# Fitting a minibinder to a Methylorubrum response regulator

A surface of aliphatic and aromatic side chains, interspersed with backbone polar groups and charged residues, poses a problem of shape and solvation. Covering nonpolar groups releases water favorably, but crowding them costs energy, as does burying a polar group without a partner. Here that surface belonged to a response regulator transcription factor from Methylorubrum, possibly a single domain of it, and the binder was a helical miniprotein of 64 residues.

Target sequence: MPLFPSSLIYVVDDDPAVLHSTCFLFESAGHRAVAFASGEACLTAFPGPSPAVVLLDQIMPGLDGIEVFVRLRHLDPRVPVVLVTGHPNPSIRRRAHAAGIFLVEKPLALDDLSGLIAAGRNDRERLWSGEE

Starting binder sequence: MSFEEHIERIERLARRGEYDEFAEAIREFVMDQGREQGLSDEVIEIAMPIVFILYAYSVLKRLQ

Modelled complex:
């Protein structure tokens, strides 16, 4: 069931399994998903057709997600970006806040969508808590 | 409502199959998360459809 009209979504993650699962999820919901295996690859698509949103993993080799976001803002200052992380901490939260990027933490962000089942036995409070 | 309280509520509603309330709880959680990060309601609403899907899918998949 589509939640809104079909949209173009860019998915950026260095893990091929996460890319596949995430793209499958949004395509099943009626959207078009384009996968990028790195921040650098995603940046080369700009300027171009503007996606409705960029889903951006924080932990990647090379440019991390926040570094990619800063560069995307220069290339397309209005494109919405959501930063996803399975390992939130005060440093990531401060950096995301300073950058003005929406940060998505647990339960969605842990390493990939399929990995959340395995993570259910860990100390969720320490991973989720506002240790701010 | 705290982050943990939101998650517990969402998981409980999903386990019970109360999907109208589940959807509303996810929406409230996304609004609170964005506000805590200093984002305007306008920015949060732009991201809402996508972030909603991410949270909903993750919770439902964990309960399978």
């Amino acid at each position: 069931m589509p939640l809104f009209p079909s949209s173009l979504i860019y998915v950026v993650d260095d893990d091929p399994a996460v890319l596949h699962s995430t793209c499958f999820l949004f395509e099943s919901a009626g959207h078009r998903a384009v996968a990028f295996a790195s921040g650098e690859a995603c940046l080369t698509a700009f300027p171009g057709p503007s996606p409705a949103v960029v889903l951006l993993d924080q932990i990647m080799p090379g440019l991390d997600g926040i570094e990619v976001f800063v560069r995307l803002r220069h290339l397309d200052p209005r494109v919405p970006v959501v930063l996803v992380t399975g390992h939130p901490n005060p440093s990531i939260r401060r950096r995301a806040h300073a950058a003005g990027i929406f940060l998505v933490e647990k339960p969605l962000a842990l390493d990939d969508l399929s990995g959340l089942i395995a993570a259910g036995r860990n100390d969720r409070e320490r991973l989720w808590s506002g240790e701010e | 409502m705290s982050f943990e309280e939101h998650i517990e509520r969402i998981e409980r509603l999903a386990r019970r199959g109360e999907y109208d309330e589940f959807a509303e709880a996810i929406r409230e959680f996304v609004m609170d998360q964005g506000r805590e990060q200093g984002l305007s309601d306008e920015v949060i609403e732009i991201a809402m459809p996508i972030v909603f899907i991410l949270y909903a899918y993750s919770v439902l998949k964990r309960l399978q």

All structures and binding effects were predicted from modelled interfaces, and none was measured. The starting design had no reliably modelled position on the target. Each trial made one replacement in the binder and was compared with the best design so far.

## Trial 1: V30L

There was reason to expect that V30L weakened binding. Leucine added a carbon to this side chain in the binder's second helix and moved its branch point outward. Neither version could be placed confidently on the target, so no contacts explained the difference. V30 stayed.

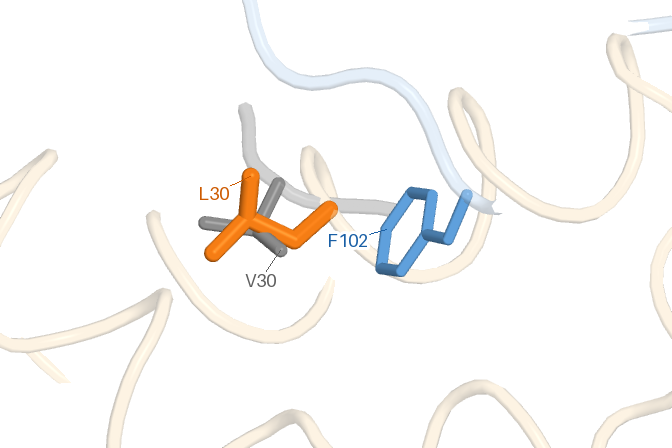
V30L near target F102, with the old side chain in gray, the new one in orange and the target's residues in blue. In every panel, a dashed line is a polar contact in that particular model; the text follows the consensus of the predictions, so the two can differ.

## Trial 2: I46A

For the I46A variant, predicted binding was stronger than that of the best design so far. The complex now had a credible arrangement, with A46, in the binder's third helix, resting against target P80. A methyl group may have let the helix approach this proline ring where isoleucine was too bulky, although there were no dependable earlier contacts to compare. I46A was carried forward.

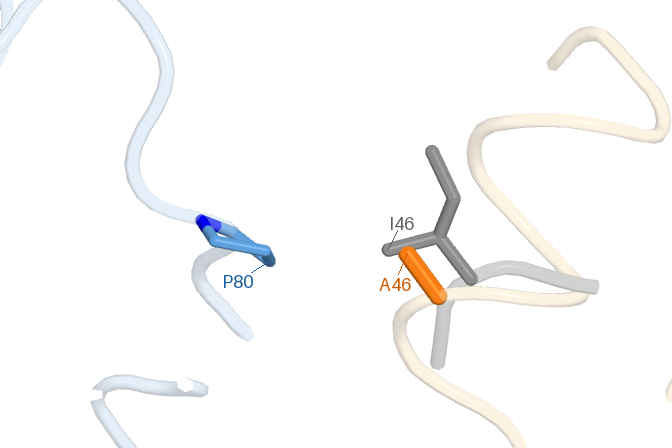
I46A beside target P80.

## Trial 3: L39S

The L39S change was predicted to hurt binding severely. From the loop between the binder's second and third helices, L39 had lain against target G100, I101 and F102. With serine, the model no longer settled on a binding position. A short, polar side chain probably could not cover this nonpolar loop as leucine had, and L39 was retained.

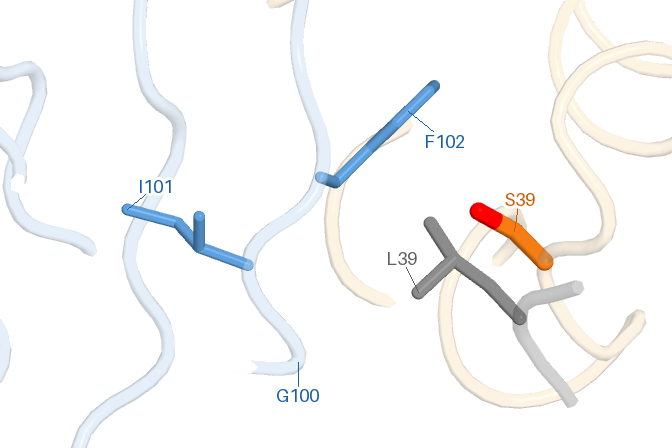
L39S with target G100, I101 and F102.

## Trial 4: I44Y

There was reason to expect much weaker binding with I44Y. I44, in the binder's third helix, had pressed against the ring of target F102, whereas the tyrosine variant had no reliable placement. Aromatic rings can pack well together, but only where space and angle permit, and this rigid, hydroxyl-tipped ring may not have fitted. I44 remained.

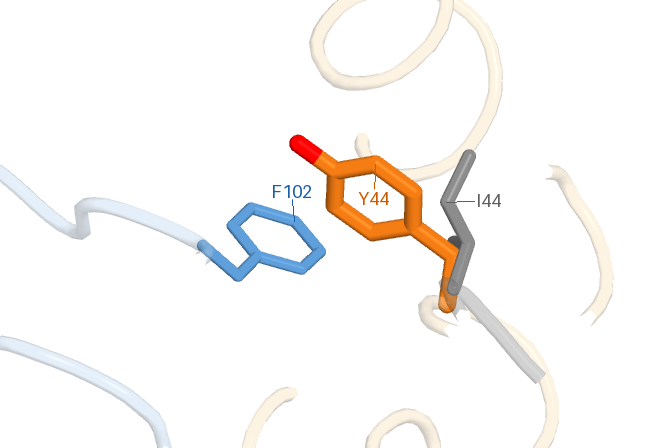
I44Y near target F102, with the variant laid onto the earlier design's pose.

## Trial 5: L54K

The L54K variant was computed to bind far more weakly than the best design so far. L54, in the third helix, had nestled among target F26, V104 and L108, and with lysine the binder's position became uncertain. Those side chains could offer an ammonium group no substitute for water, so the cost of burying a charge was a likely cause. Leucine was kept.

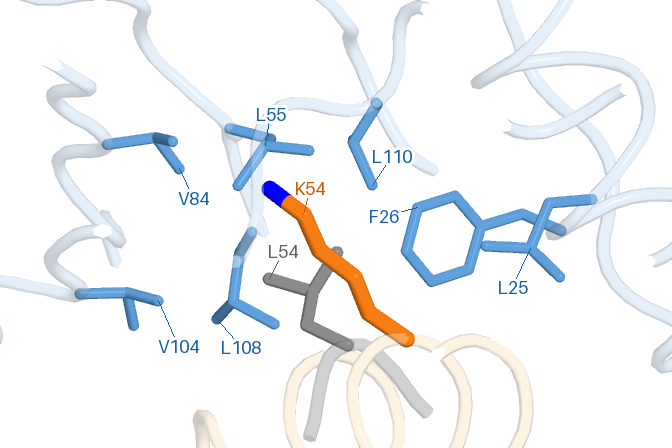
L54K, laid onto the earlier design's pose, among target residues including F26, V104 and L108.

## Trial 6: A47T

The A47T change helped predicted binding. In the third helix, A47 had only grazed target V82 and F102, while threonine sat firmly against P80 and V82. Its short, branched side chain plausibly filled space that alanine had left empty. Although binder F22 lost its contact with target L127, A47T joined I46A in the best design so far.

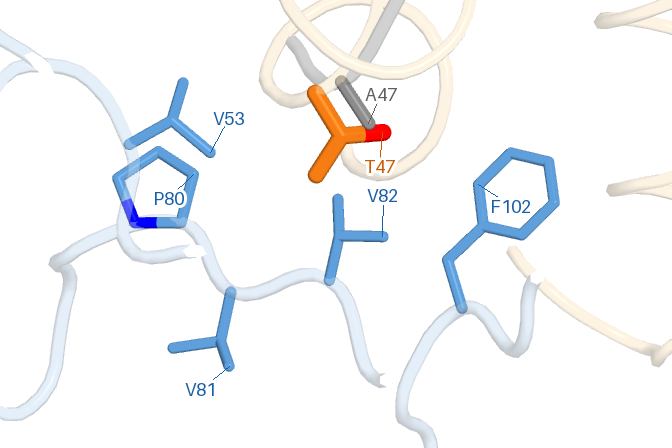
A47T with target P80, V82 and F102 among the surrounding residues.

## Trial 7: S58D

There was reason to expect that S58D made binding neither stronger nor weaker. Toward the end of the third helix, serine had touched target L108. Aspartate met target L110 instead, and the binder shifted on the surface. That movement may have accommodated the new charge without gaining anything from it. S58 stayed.

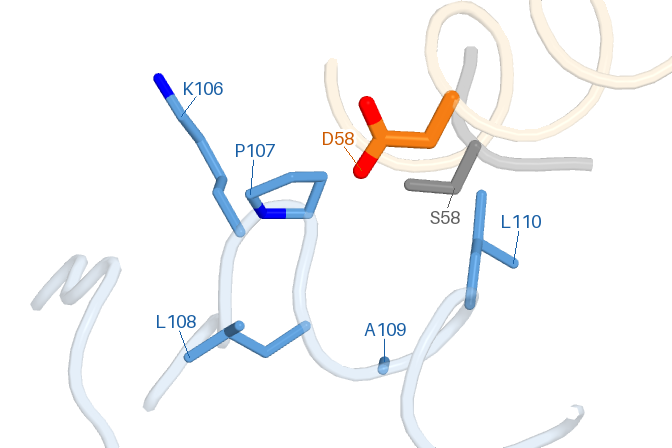
S58D beside the target stretch from K106 to L110.

## Trial 8: I50V

With I50V, modelled binding was stronger than that of the best design so far. Both isoleucine and valine reached from the third helix into a hydrophobic cluster of target I9, F26, V53, L55 and V82, so the contacts alone did not explain the gain. Valine kept the branching with one carbon fewer and perhaps relieved crowding. I50V was carried forward alongside I46A and A47T.

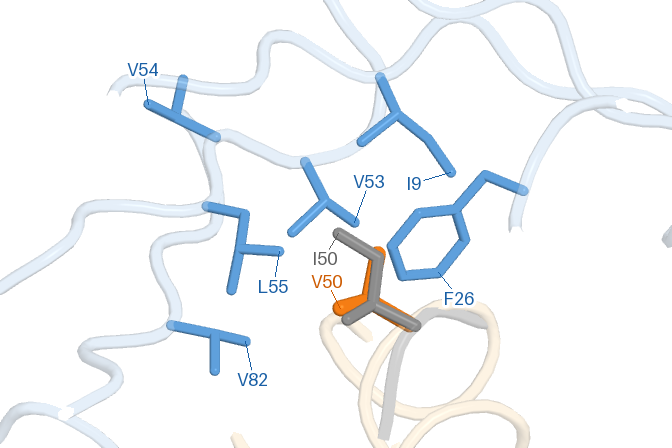
I50V amid target residues including I9, F26, V53, L55 and V82.

## Trial 9: Y57H

The Y57H change was neutral for predicted binding. Y57, in the third helix, had lain against target L25 and W128. The smaller, more polar histidine ring kept L25 but exchanged W128 for L116. One contact may have compensated for the other, and without a clear gain Y57 remained.

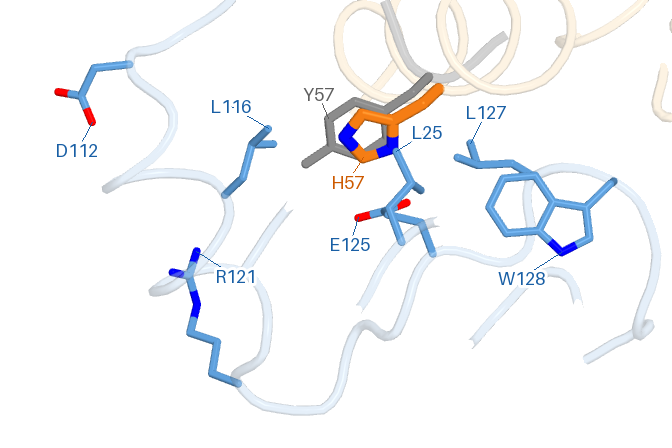
Y57H with nearby target residues including L25, L116 and W128.

## Trial 10: T47N

There was reason to expect that T47N weakened binding. Threonine had touched target P80 and V82. Asparagine kept V82 and formed a hydrogen bond to the backbone of target V81, but gave up P80. An amide must shed water to make such a bond, and the return apparently did not cover both that cost and the lost packing. T47 was retained.

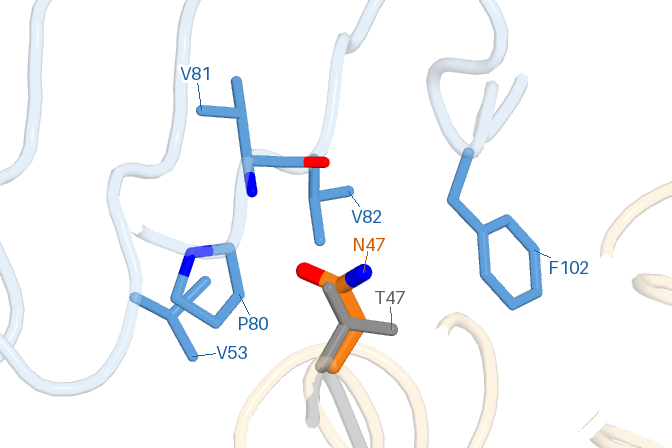
T47N near target P80, V81 and V82.

## Trial 11: R27M

Predicted binding of the R27M variant was on par with that of the best design so far. R27, in the second helix, had made no persistent contact with the target, and methionine only brushed target L3 and F4. Trading a charge for a nonpolar chain probably buried too little surface to matter. R27 stayed.

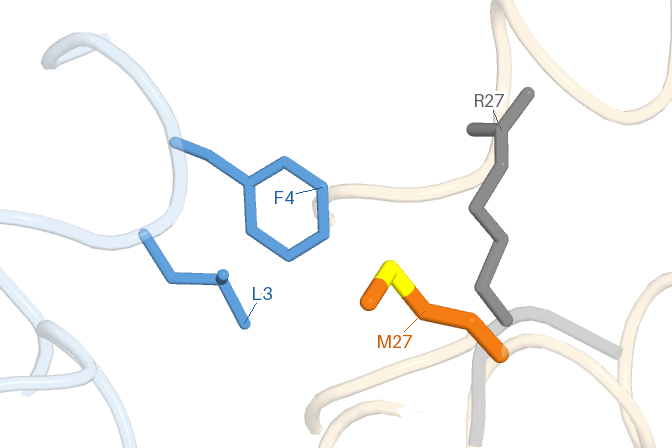
R27M near target L3 and F4.

## Trial 12: S58D

The S58D change, now made in the design carrying V50, was again predicted to be neutral. This time aspartate preserved serine's contact with target L108 and added a hydrogen bond to that residue's backbone, while the binder again shifted. The bond may merely have repaid the cost of partly desolvating a carboxylate. Serine was kept.

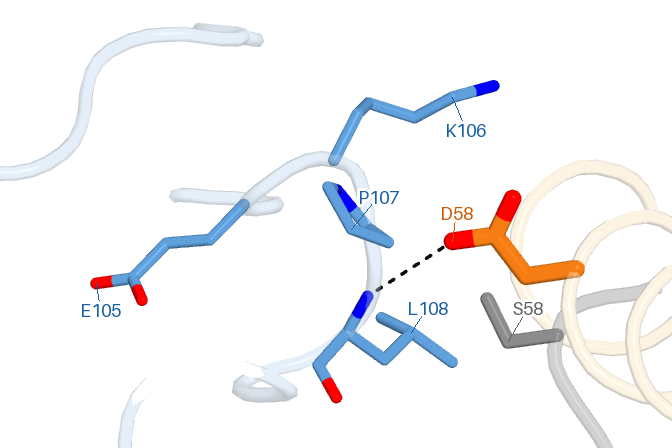
S58D beside target E105, K106, P107 and L108.

## Trial 13: Y19W

There was reason to expect that Y19W left binding about the same. Y19, in the second helix, had skimmed target R126 and L127, and tryptophan skimmed only L127. A larger ring offers little unless its face becomes buried, which seemed not to happen at this edge of the interface. Y19 remained.

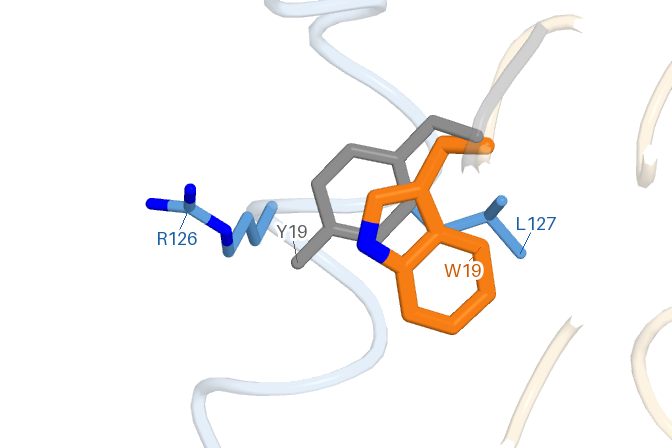
Y19W near target R126 and L127.

## Trial 14: T47Q

The T47Q variant was predicted to bind far more weakly than the best design so far. Glutamine kept threonine's contacts with target P80 and V82 and also reached target F102, as did binder Q33. However, binder A23 lost target L3, binder I44 lost target F102, and binder V50 lost target L55. The longer polar side chain seemed to find room by disturbing packing elsewhere, so T47 stayed.

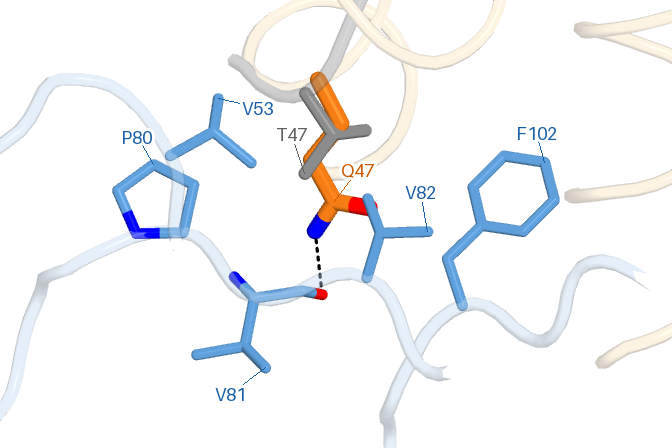
T47Q with target P80, V82 and F102 among the surrounding residues.

## Trial 15: T47W

The T47W change hurt predicted binding badly. Threonine had fitted against target P80 and V82, but with tryptophan no convincing arrangement of the complex emerged. The indole was probably too large for this space, however well its nonpolar surface matched the neighbors. Threonine was retained.

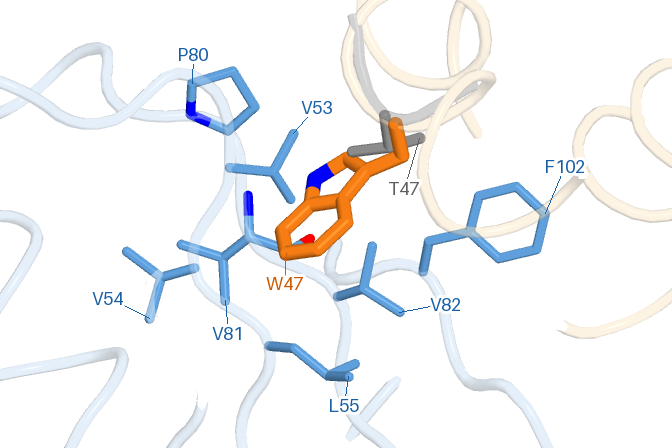
T47W, laid onto the earlier design's pose, near target residues including P80, V82 and F102.

## Trial 16: T47S

There was reason to expect weaker binding with T47S. Serine kept the hydroxyl but lacked threonine's methyl group, and firm packing on target P80 and V82 gave way to glancing contact with V81, V82 and F102. This suggested that the methyl mattered. Alanine and serine seemed too small, the amides too long or polar, and tryptophan too bulky. T47 remained.

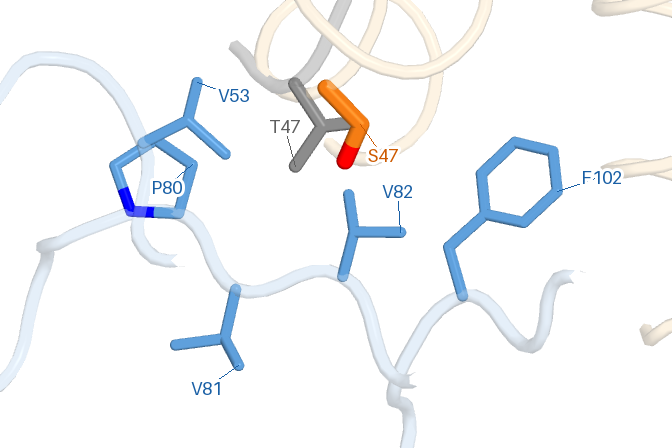
T47S near target P80, V81, V82 and F102.

## Trial 17: Y55A

For the Y55A variant, computed binding roughly matched that of the best design so far. Y55, in the third helix, had leaned on target V104, whereas alanine made no lasting contact. Binder L54 and Y57 both gained contact with target P107, while binder S58 lost target L108. This rearrangement may have offset the missing ring. Y55 was kept.

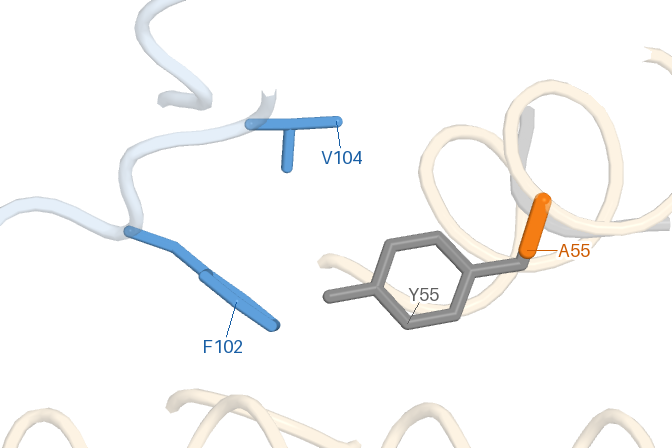
Y55A near target F102 and V104.

## The resulting design

The best design overall carried I46A, A47T and I50V. Its predicted binding was far stronger than that of the start, and its interface was modelled with confidence.

Final binder sequence: MSFEEHIERIERLARRGEYDEFAEAIREFVMDQGREQGLSDEVIEATMPVVFILYAYSVLKRLQ

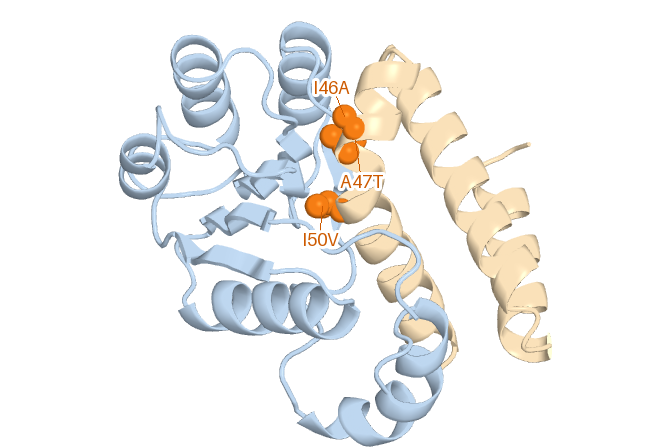
The whole final complex, with the target in pale blue, the binder in pale orange and the side chains that differ from the start as orange spheres.

## What this target wants from a binder

The predictions favored a mostly nonpolar third helix with closely fitted side chains. Alanine suited binder position 46, against target P80, and threonine suited 47, against P80 and V82. Valine was preferred to isoleucine at 50, in the cluster around target F26, V53 and L55. Leucine at 54 covered target F26 and V104, while leucine at 39 and isoleucine at 44 met target F102. Valine at 30 also touched F102 in the final model.

Other contacts were modelled but never probed by replacement. Binder M48, P49 and F52 met target F4, binder V51 and I53 extended the hydrophobic center, and binder A56 and L60 met target W128. Binder Q37 supplied hydrogen bonds to target H97 and the backbone of target L103. Binder positions 19, 27, 55, 57 and 58 tolerated the replacements tried, with no clear benefit.

The predictions argued against a charge at binder position 54, a small polar residue at 39, an aromatic ring at 44 or 47, and either shrinking 47 or giving it an amide. Neither hydrogen bond introduced by a replacement improved predicted binding. What the models favored most was nonpolar packing by side chains sized to the available space.